# Redesigning a minibinder against a Bradyrhizobium NTF2 family protein

The target, a nuclear transport factor 2 family protein from Bradyrhizobium niftali: MDDLERLSVEQACTRLINEYARRIDRETTEKGFELFADDCRLILNNRGQTYNGRKEWEFIAQSQTKGQHTGNYVQRHVVTGIIIDAKDKDHASGTSMVLLYRSRWDLSKGPSPILAPEIFHWDDDFVRTPAGWKFTRHELSPYIYASPFADWPNVNPLTRS

The starting minibinder, 63 residues long: SEDEEEDMALIEEFMDDFNKMAANIDVTESDLEALEKKTEKKMKTPKKKKKLKKAYNGLLAFQ

The site on the target includes a helix bearing E56, F59, I60 and S63, strands bearing L42, Q49, Y51 and R104, and loops carrying R47 and G67 to Y73. The binder meets it mainly with helix 1, the following loop and helix 3. Each mutant is compared with its parent, the best design so far. All structures and changes in binding here are computed, not measured.

1. If N57→F/Q63→K is introduced, predicted binding suffers. In the parent, N57 on helix 3 hydrogen-bonds to the target's Q49, which phenylalanine's side chain cannot do, and the terminal Q63 rests against the target's Y73. The mutant has no reliable pose, so its own contacts are unknown.

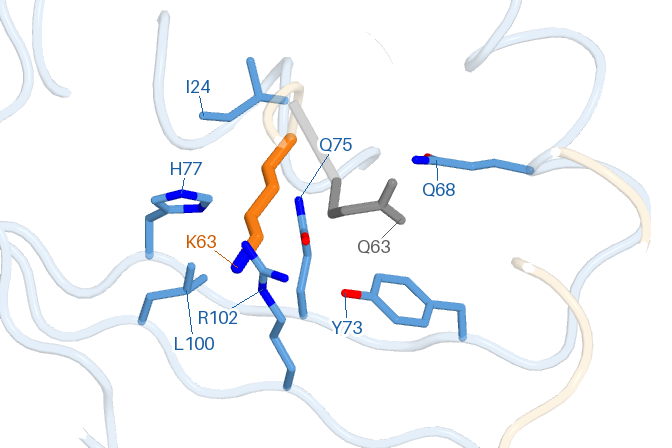
Q63→K overlaid on the parent's pose near the target's Y73 and Q75, with the old side chain gray, the new one orange and target residues blue. Throughout, dashed lines are the polar contacts of just the one model drawn; a bond that most other predictions lack is treated as absent in the text.

2. In terms of predicted binding, N19→T/L59→H/F62→V is a step backward. The binder's N19 hydrogen-bonds to the target's S63, while L59 and F62 cover the target's I60, L42 and L44. No dependable pose emerges, but shrinking one hydrophobic side chain and making another polar plausibly weakens that cover.

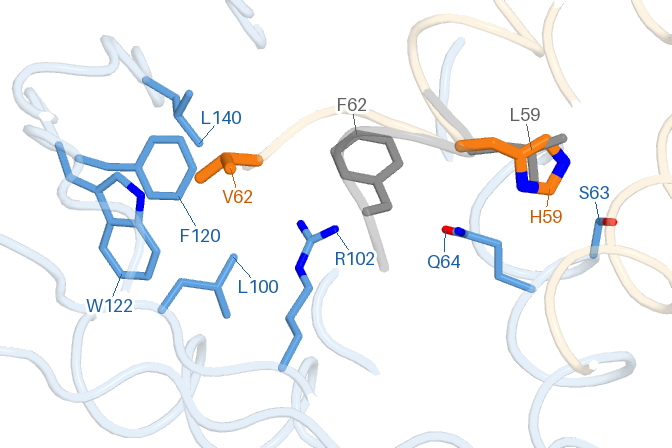
F62→V and L59→H on the parent's pose, with the target's S63, Q64 and F120.

3. E12→N/I25→V appears to compromise binding in the model. The binder's E12 only grazes the target's F59, whereas I25, in the loop, leans on the target's R104 and W105. Valine may reach them less well, though the mutant's placement is uncertain.

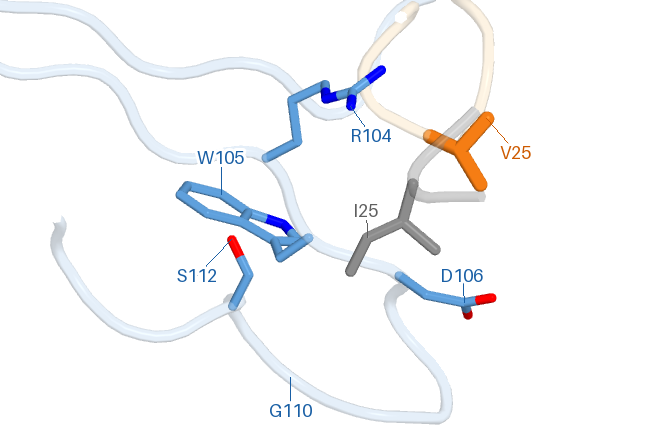
I25→V on the parent's pose, beside the target's R104 and W105.

4. Were the binder to take on N57→D/Q63→R, the expected result would be better binding. D57 keeps the hydrogen bond to the target's Q49 and adds a salt bridge to its R47. R63 leaves the target's Y73 and Q75 to pair with E118 and lie against F120 and L140. Either new charge pair could explain the gain, which comes despite some lost packing elsewhere. This mutant becomes the parent.

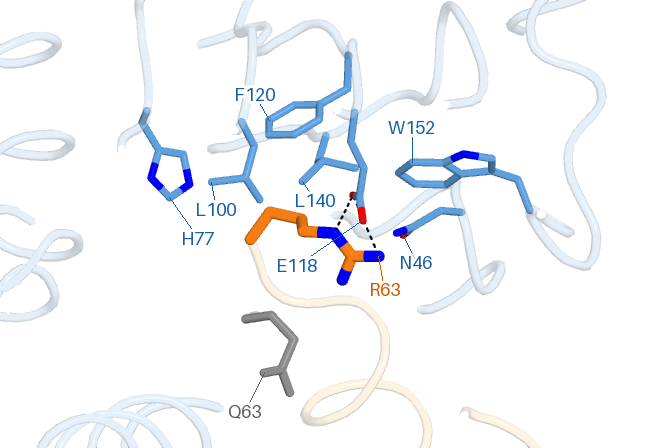
Q63→R near the target's E118, F120 and L140, with the old binder laid onto the new pose.

5. A22→Y/A55→N renders the binder far weaker in the prediction. The parent's A22 brushes the target's Y73, and A55 sits against its F59. A bulky ring might crowd the first spot and a polar amide might suit the second poorly, but there is no trustworthy pose to check.

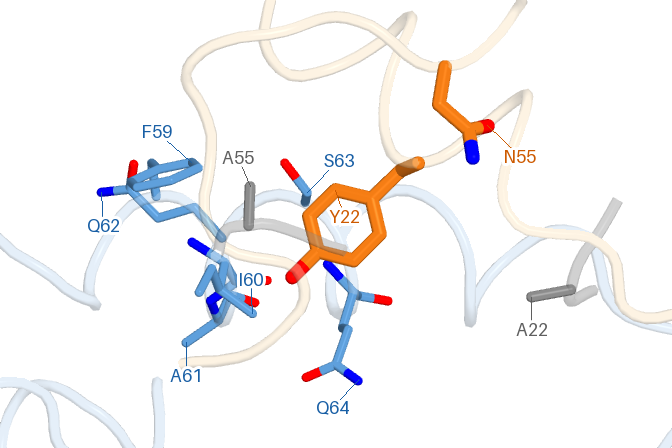
A22→Y and A55→N on the parent's pose, along the target's F59 to Q64.

6. With D26→V/F62→Y, the computed verdict is impaired binding. Valine cannot keep the salt bridge from the binder's loop residue D26 to the target's R104. Tyrosine adds a hydroxyl where F62 meets the target's L42 and A61, which could be costly if buried. The pose is unresolved.

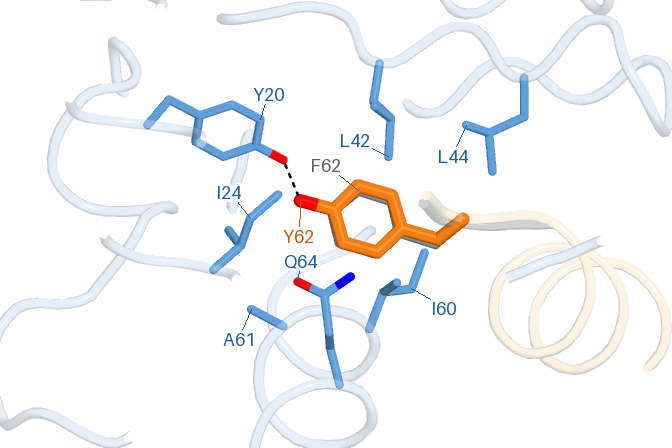
F62→Y among the target's L42, A61 and Q64.

7. For modelled binding, I25→Y/R63→L falls behind the parent. Leucine gives up the charge that pairs the binder's R63 with the target's E118, and tyrosine needs more room than I25 does against the target's Y73 and R104. Neither explanation can be checked, as the mutant finds no clear position.

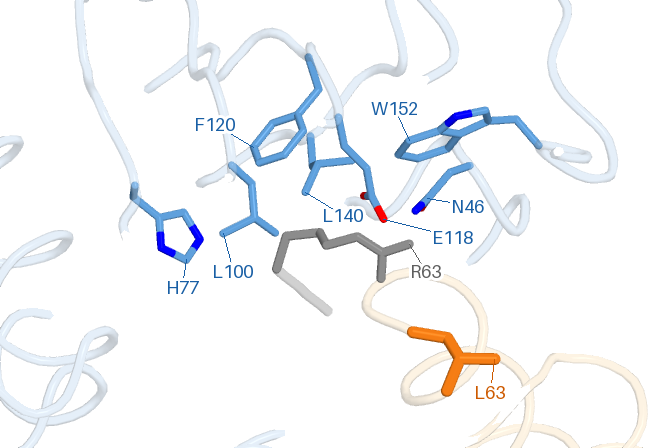
R63→L on the parent's pose, near the target's E118, F120 and L140.

8. M15→I/K54→L/D57→Q looks detrimental to predicted binding. The parent's K54 and D57 form salt bridges with the target's E56 and R47, and both replacements are uncharged. Isoleucine also alters the side chain that helix 1 lays on the target's F59. The lost charges are a likely cause, though the pose is uncertain.

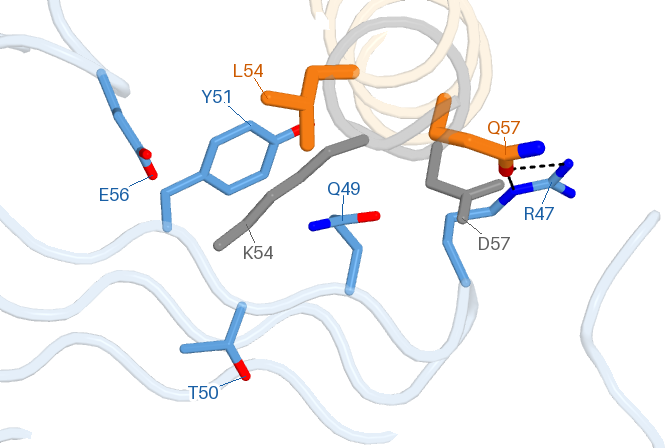
K54→L and D57→Q, with the target's R47, Y51 and E56.

9. Given A23→M/I25→H, the binder would be expected to bind about as well as before. M23, on helix 1, touches the target's G71 in place of a backbone hydrogen bond to N72. H25 stays against the target's R104 but loses N72 and Y73. This edge seems to tolerate some rearrangement, and the parent stays.

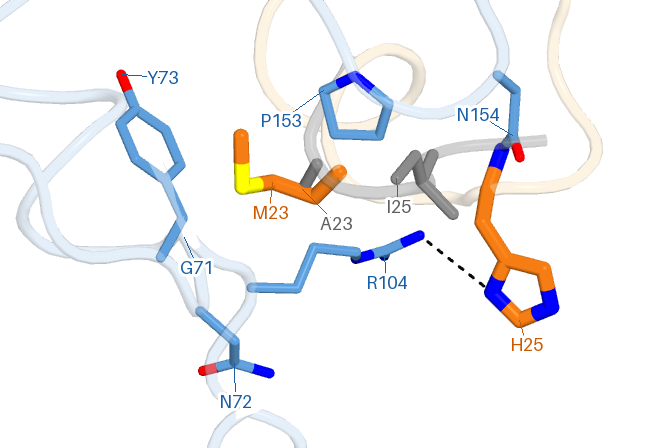
I25→H and A23→M near the target's G71, N72 and R104, with the old binder laid onto the new pose.

10. N19→L/A23→T/K54→H/R63→N makes the binder much less potent in the model. The parent's N19 touches the target's S63, and A23 bonds to its N72 backbone. Replacing K54 and R63 probably forfeits the salt bridges to the target's E56 and E118 together, but without a credible pose the blame cannot be divided.

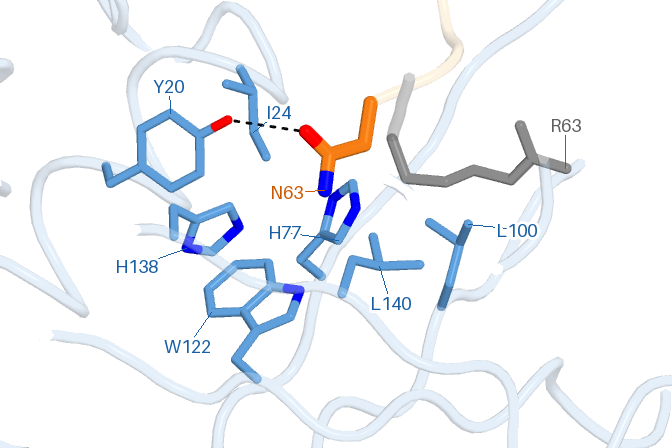
R63→N, with the target's H77, L100 and L140.

11. If G58→E/L59→A/F62→L goes in, predicted binding drops sharply. The backbone of the binder's G58 hydrogen-bonds to the target's Y51, a close approach that may leave no room for glutamate. The other two changes trim hydrophobic bulk from helix 3. The model cannot place this mutant with confidence.

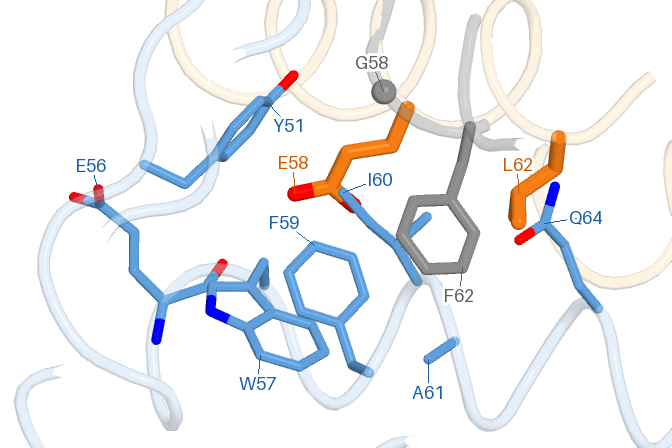
F62→L and G58→E on the parent's pose, near the target's Y51, E56 and I60.

12. As computed, M15→T/D57→V is a step down in binding. The pose shifts, and T15 touches the target's S63 instead of F59. V57 still lies against the target's R47 and Q49, but without the salt bridge or hydrogen bond, suggesting that packing alone is a poor substitute here.

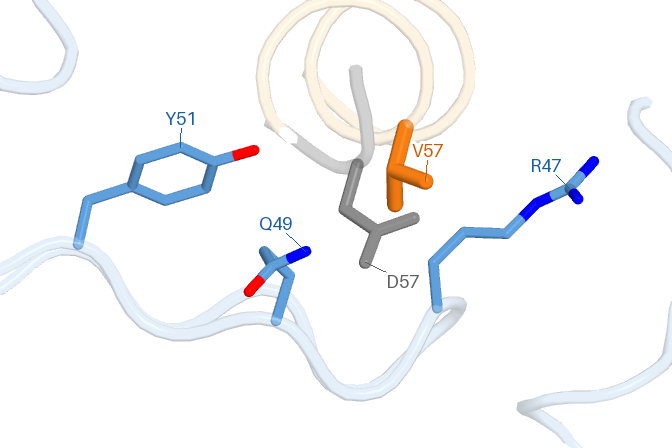
D57→V beside the target's R47, Q49 and Y51.

13. A23→L/D26→E/L60→F/F62→Y appears to weaken modelled binding. Every change enlarges a contacting side chain: the parent's A23 meets the target's N72, D26 its R104, L60 its R47 and F62 its L42. Crowding is possible, though no firm pose shows it.

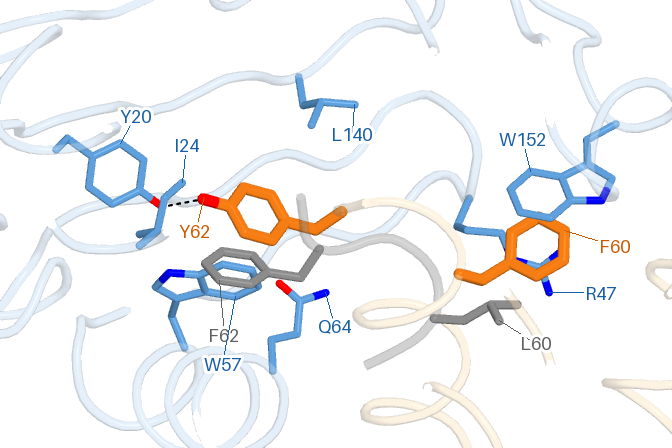
F62→Y and L60→F, with the target's R47, W57 and Q64.

14. Were the binder to carry D57→S/L59→Q/A61→W, a large loss of binding would be predicted. Serine removes the charge facing the target's R47, and glutamine makes binder position 59 polar. Tryptophan must fit where the small A61 nestles against the target's L44 and R47. All three are suspects, since the pose is undetermined.

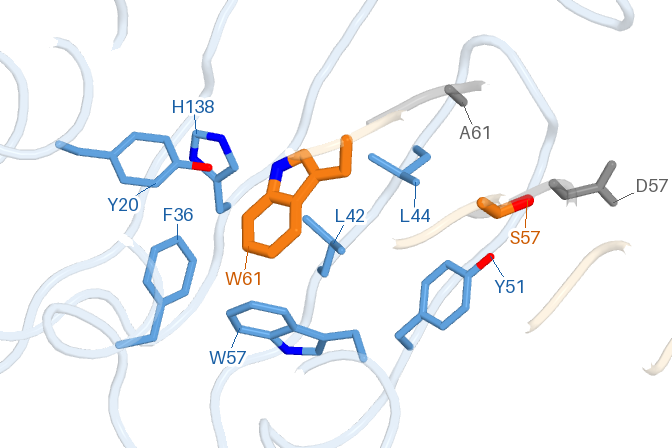
A61→W and D57→S on the parent's pose, near the target's L42, L44 and Y51.

15. Y56→A/L59→F/A61→P/R63→Y leaves the binder far weaker by prediction. The parent's Y56 hardly reaches the target's R47, and L59 bonds through its backbone to the target's Q64. Proline may distort helix 3 where A61's backbone bonds to the target's N46, and tyrosine cannot make R63's salt bridge. No convincing pose is available.

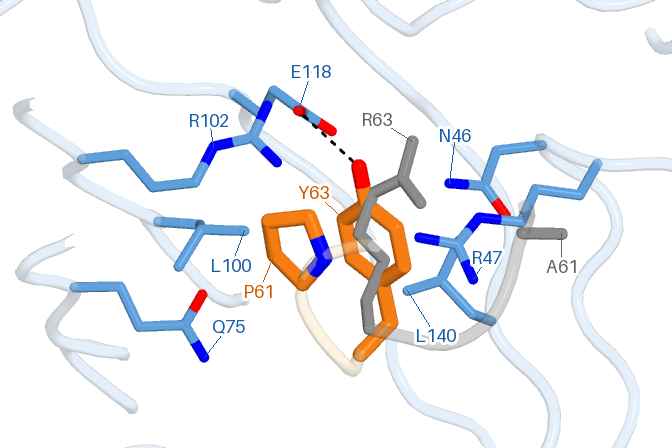
R63→Y and A61→P, with the target's N46, R47 and E118.

16. If M15→L/E29→D/T45→S is introduced, predicted binding improves greatly. L15 packs on the target's F59 as methionine did. D29, on helix 2, gives up a salt bridge to the target's R47 and only skims W152, N154 and V155, while S45 makes no lasting contact. These contacts do not explain so large a gain, though new packing of the binder's I25, L59 and F62 on the target's N72, F59 and F33, respectively, may contribute. All three changes carry forward.

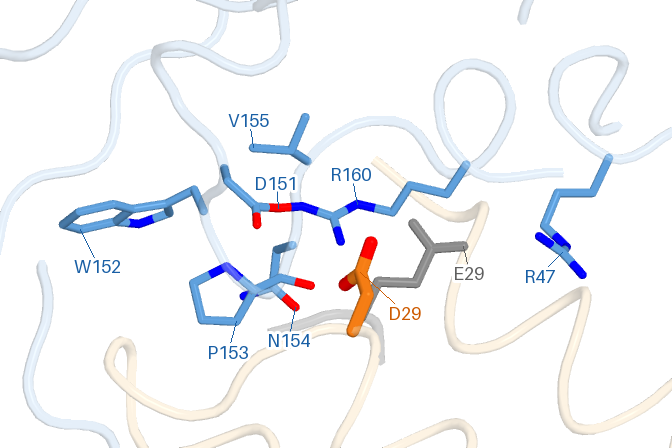
E29→D, with the target's R47, W152, N154 and V155.

17. In terms of expected binding, K20→E/A22→I/I25→Q/K48→M improves on the parent. I22 reaches the target's G67, where the lack of a side chain may leave room for it. Q25 holds on to the target's N72 but releases Y73 and R104. The binder's positions 20 and 48 have no steady contacts before or after. The pose shifts and the binder's A61 loses its contacts, so the source of the gain is unclear. This is the new parent.

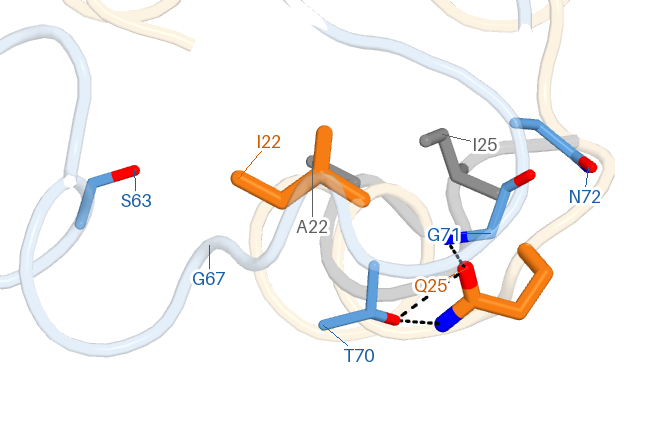
I25→Q and A22→I near the target's G67 and N72, with the old binder laid onto the new pose.

18. F18→A/D29→E/L59→F appears to cost binding in the model. A18 loses a faint touch on the target's S63, and the new phenylalanine trades leucine's packing on the target's F59 for a backbone bond to Q64. As the pose shifts, the binder's N19, I22 and F62 lose packing too. Salt bridges from the binder's E29 and D16 to the target's R47 and K66 apparently do not compensate.

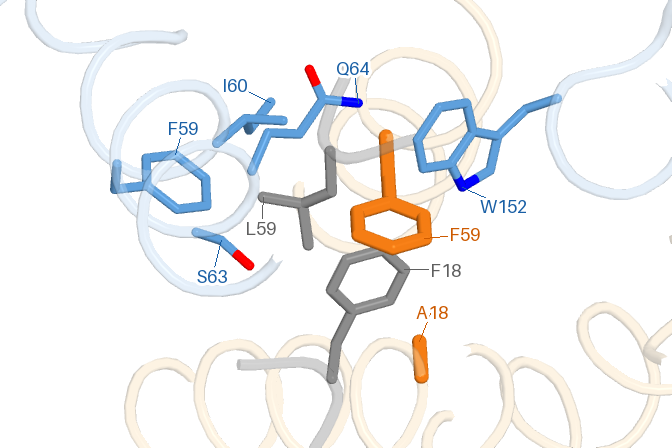
L59→F and F18→A, along the target's F59, S63 and Q64.

19. With I22→A/Q25→P/D57→N, the binder would be expected to bind much more weakly. Alanine shortens the side chain that reaches the target's G67, proline constrains the loop that bonds to its N72, and asparagine removes the charge facing its R47. The pose is too uncertain to separate these effects.

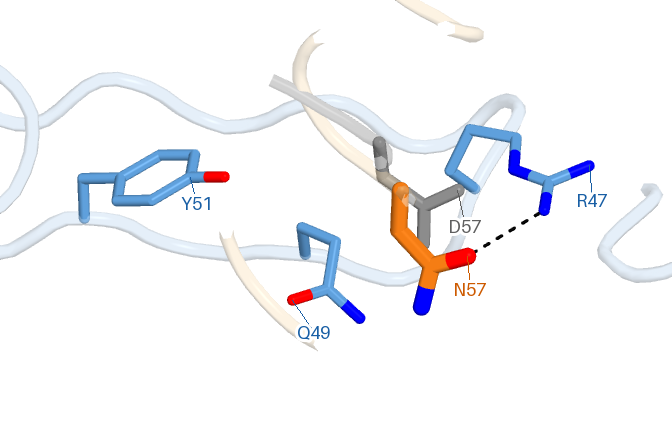
D57→N beside the target's R47, Q49 and Y51.

The best design is mutant 17, which also inherits the changes of mutants 4 and 16. It has a confidently modelled interface and is predicted to bind far better than the start.

Its sequence: SEDEEEDMALIEEFLDDFNEMIANQDVTDSDLEALEKKTEKKMKSPKMKKKLKKAYDGLLAFR

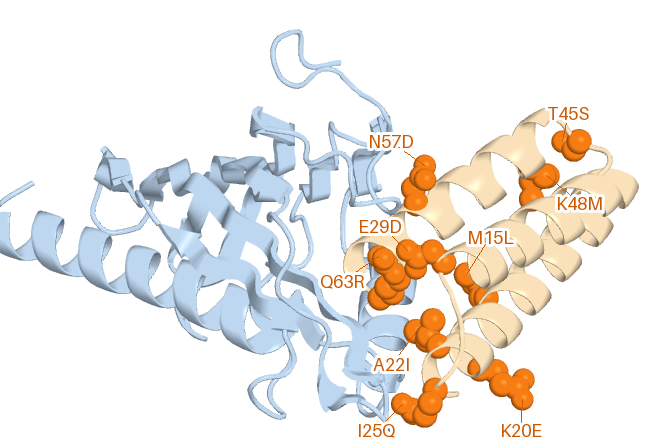
The final complex, with the target pale blue, the binder pale orange and side chains that differ from the start as orange spheres.

So what does this target want? No change was tested alone, so the lessons come from patterns. The predictions favor a helix 3 with lysine at 54 for the target's E56 and aspartate at 57 for its R47 and Q49. Between and beside them, they favor a small A55 and G58, letting the binder's backbone approach the target's Y51.

They also favor hydrophobic cover: leucines at binder positions 15 and 59 on the target's F59, L60 against its R47, and F62 against its F33, L42 and I60. On helix 1 and the loop, the preferred set is N19 bonding to the target's S63, I22 over its G67 and Q25 at its N72. Arginine fares best at binder position 63, but its role is uncertain, since it ends up bonded through its backbone to the target's R26 and near the like-charged R102, without the E118 salt bridge.

The predictions weigh against neutralizing K54 or D57, replacing L59 or F62, and putting proline at binder position 25 or 61. Nor do they reward every salt bridge: the best design does without the one from binder position 29 to the target's R47.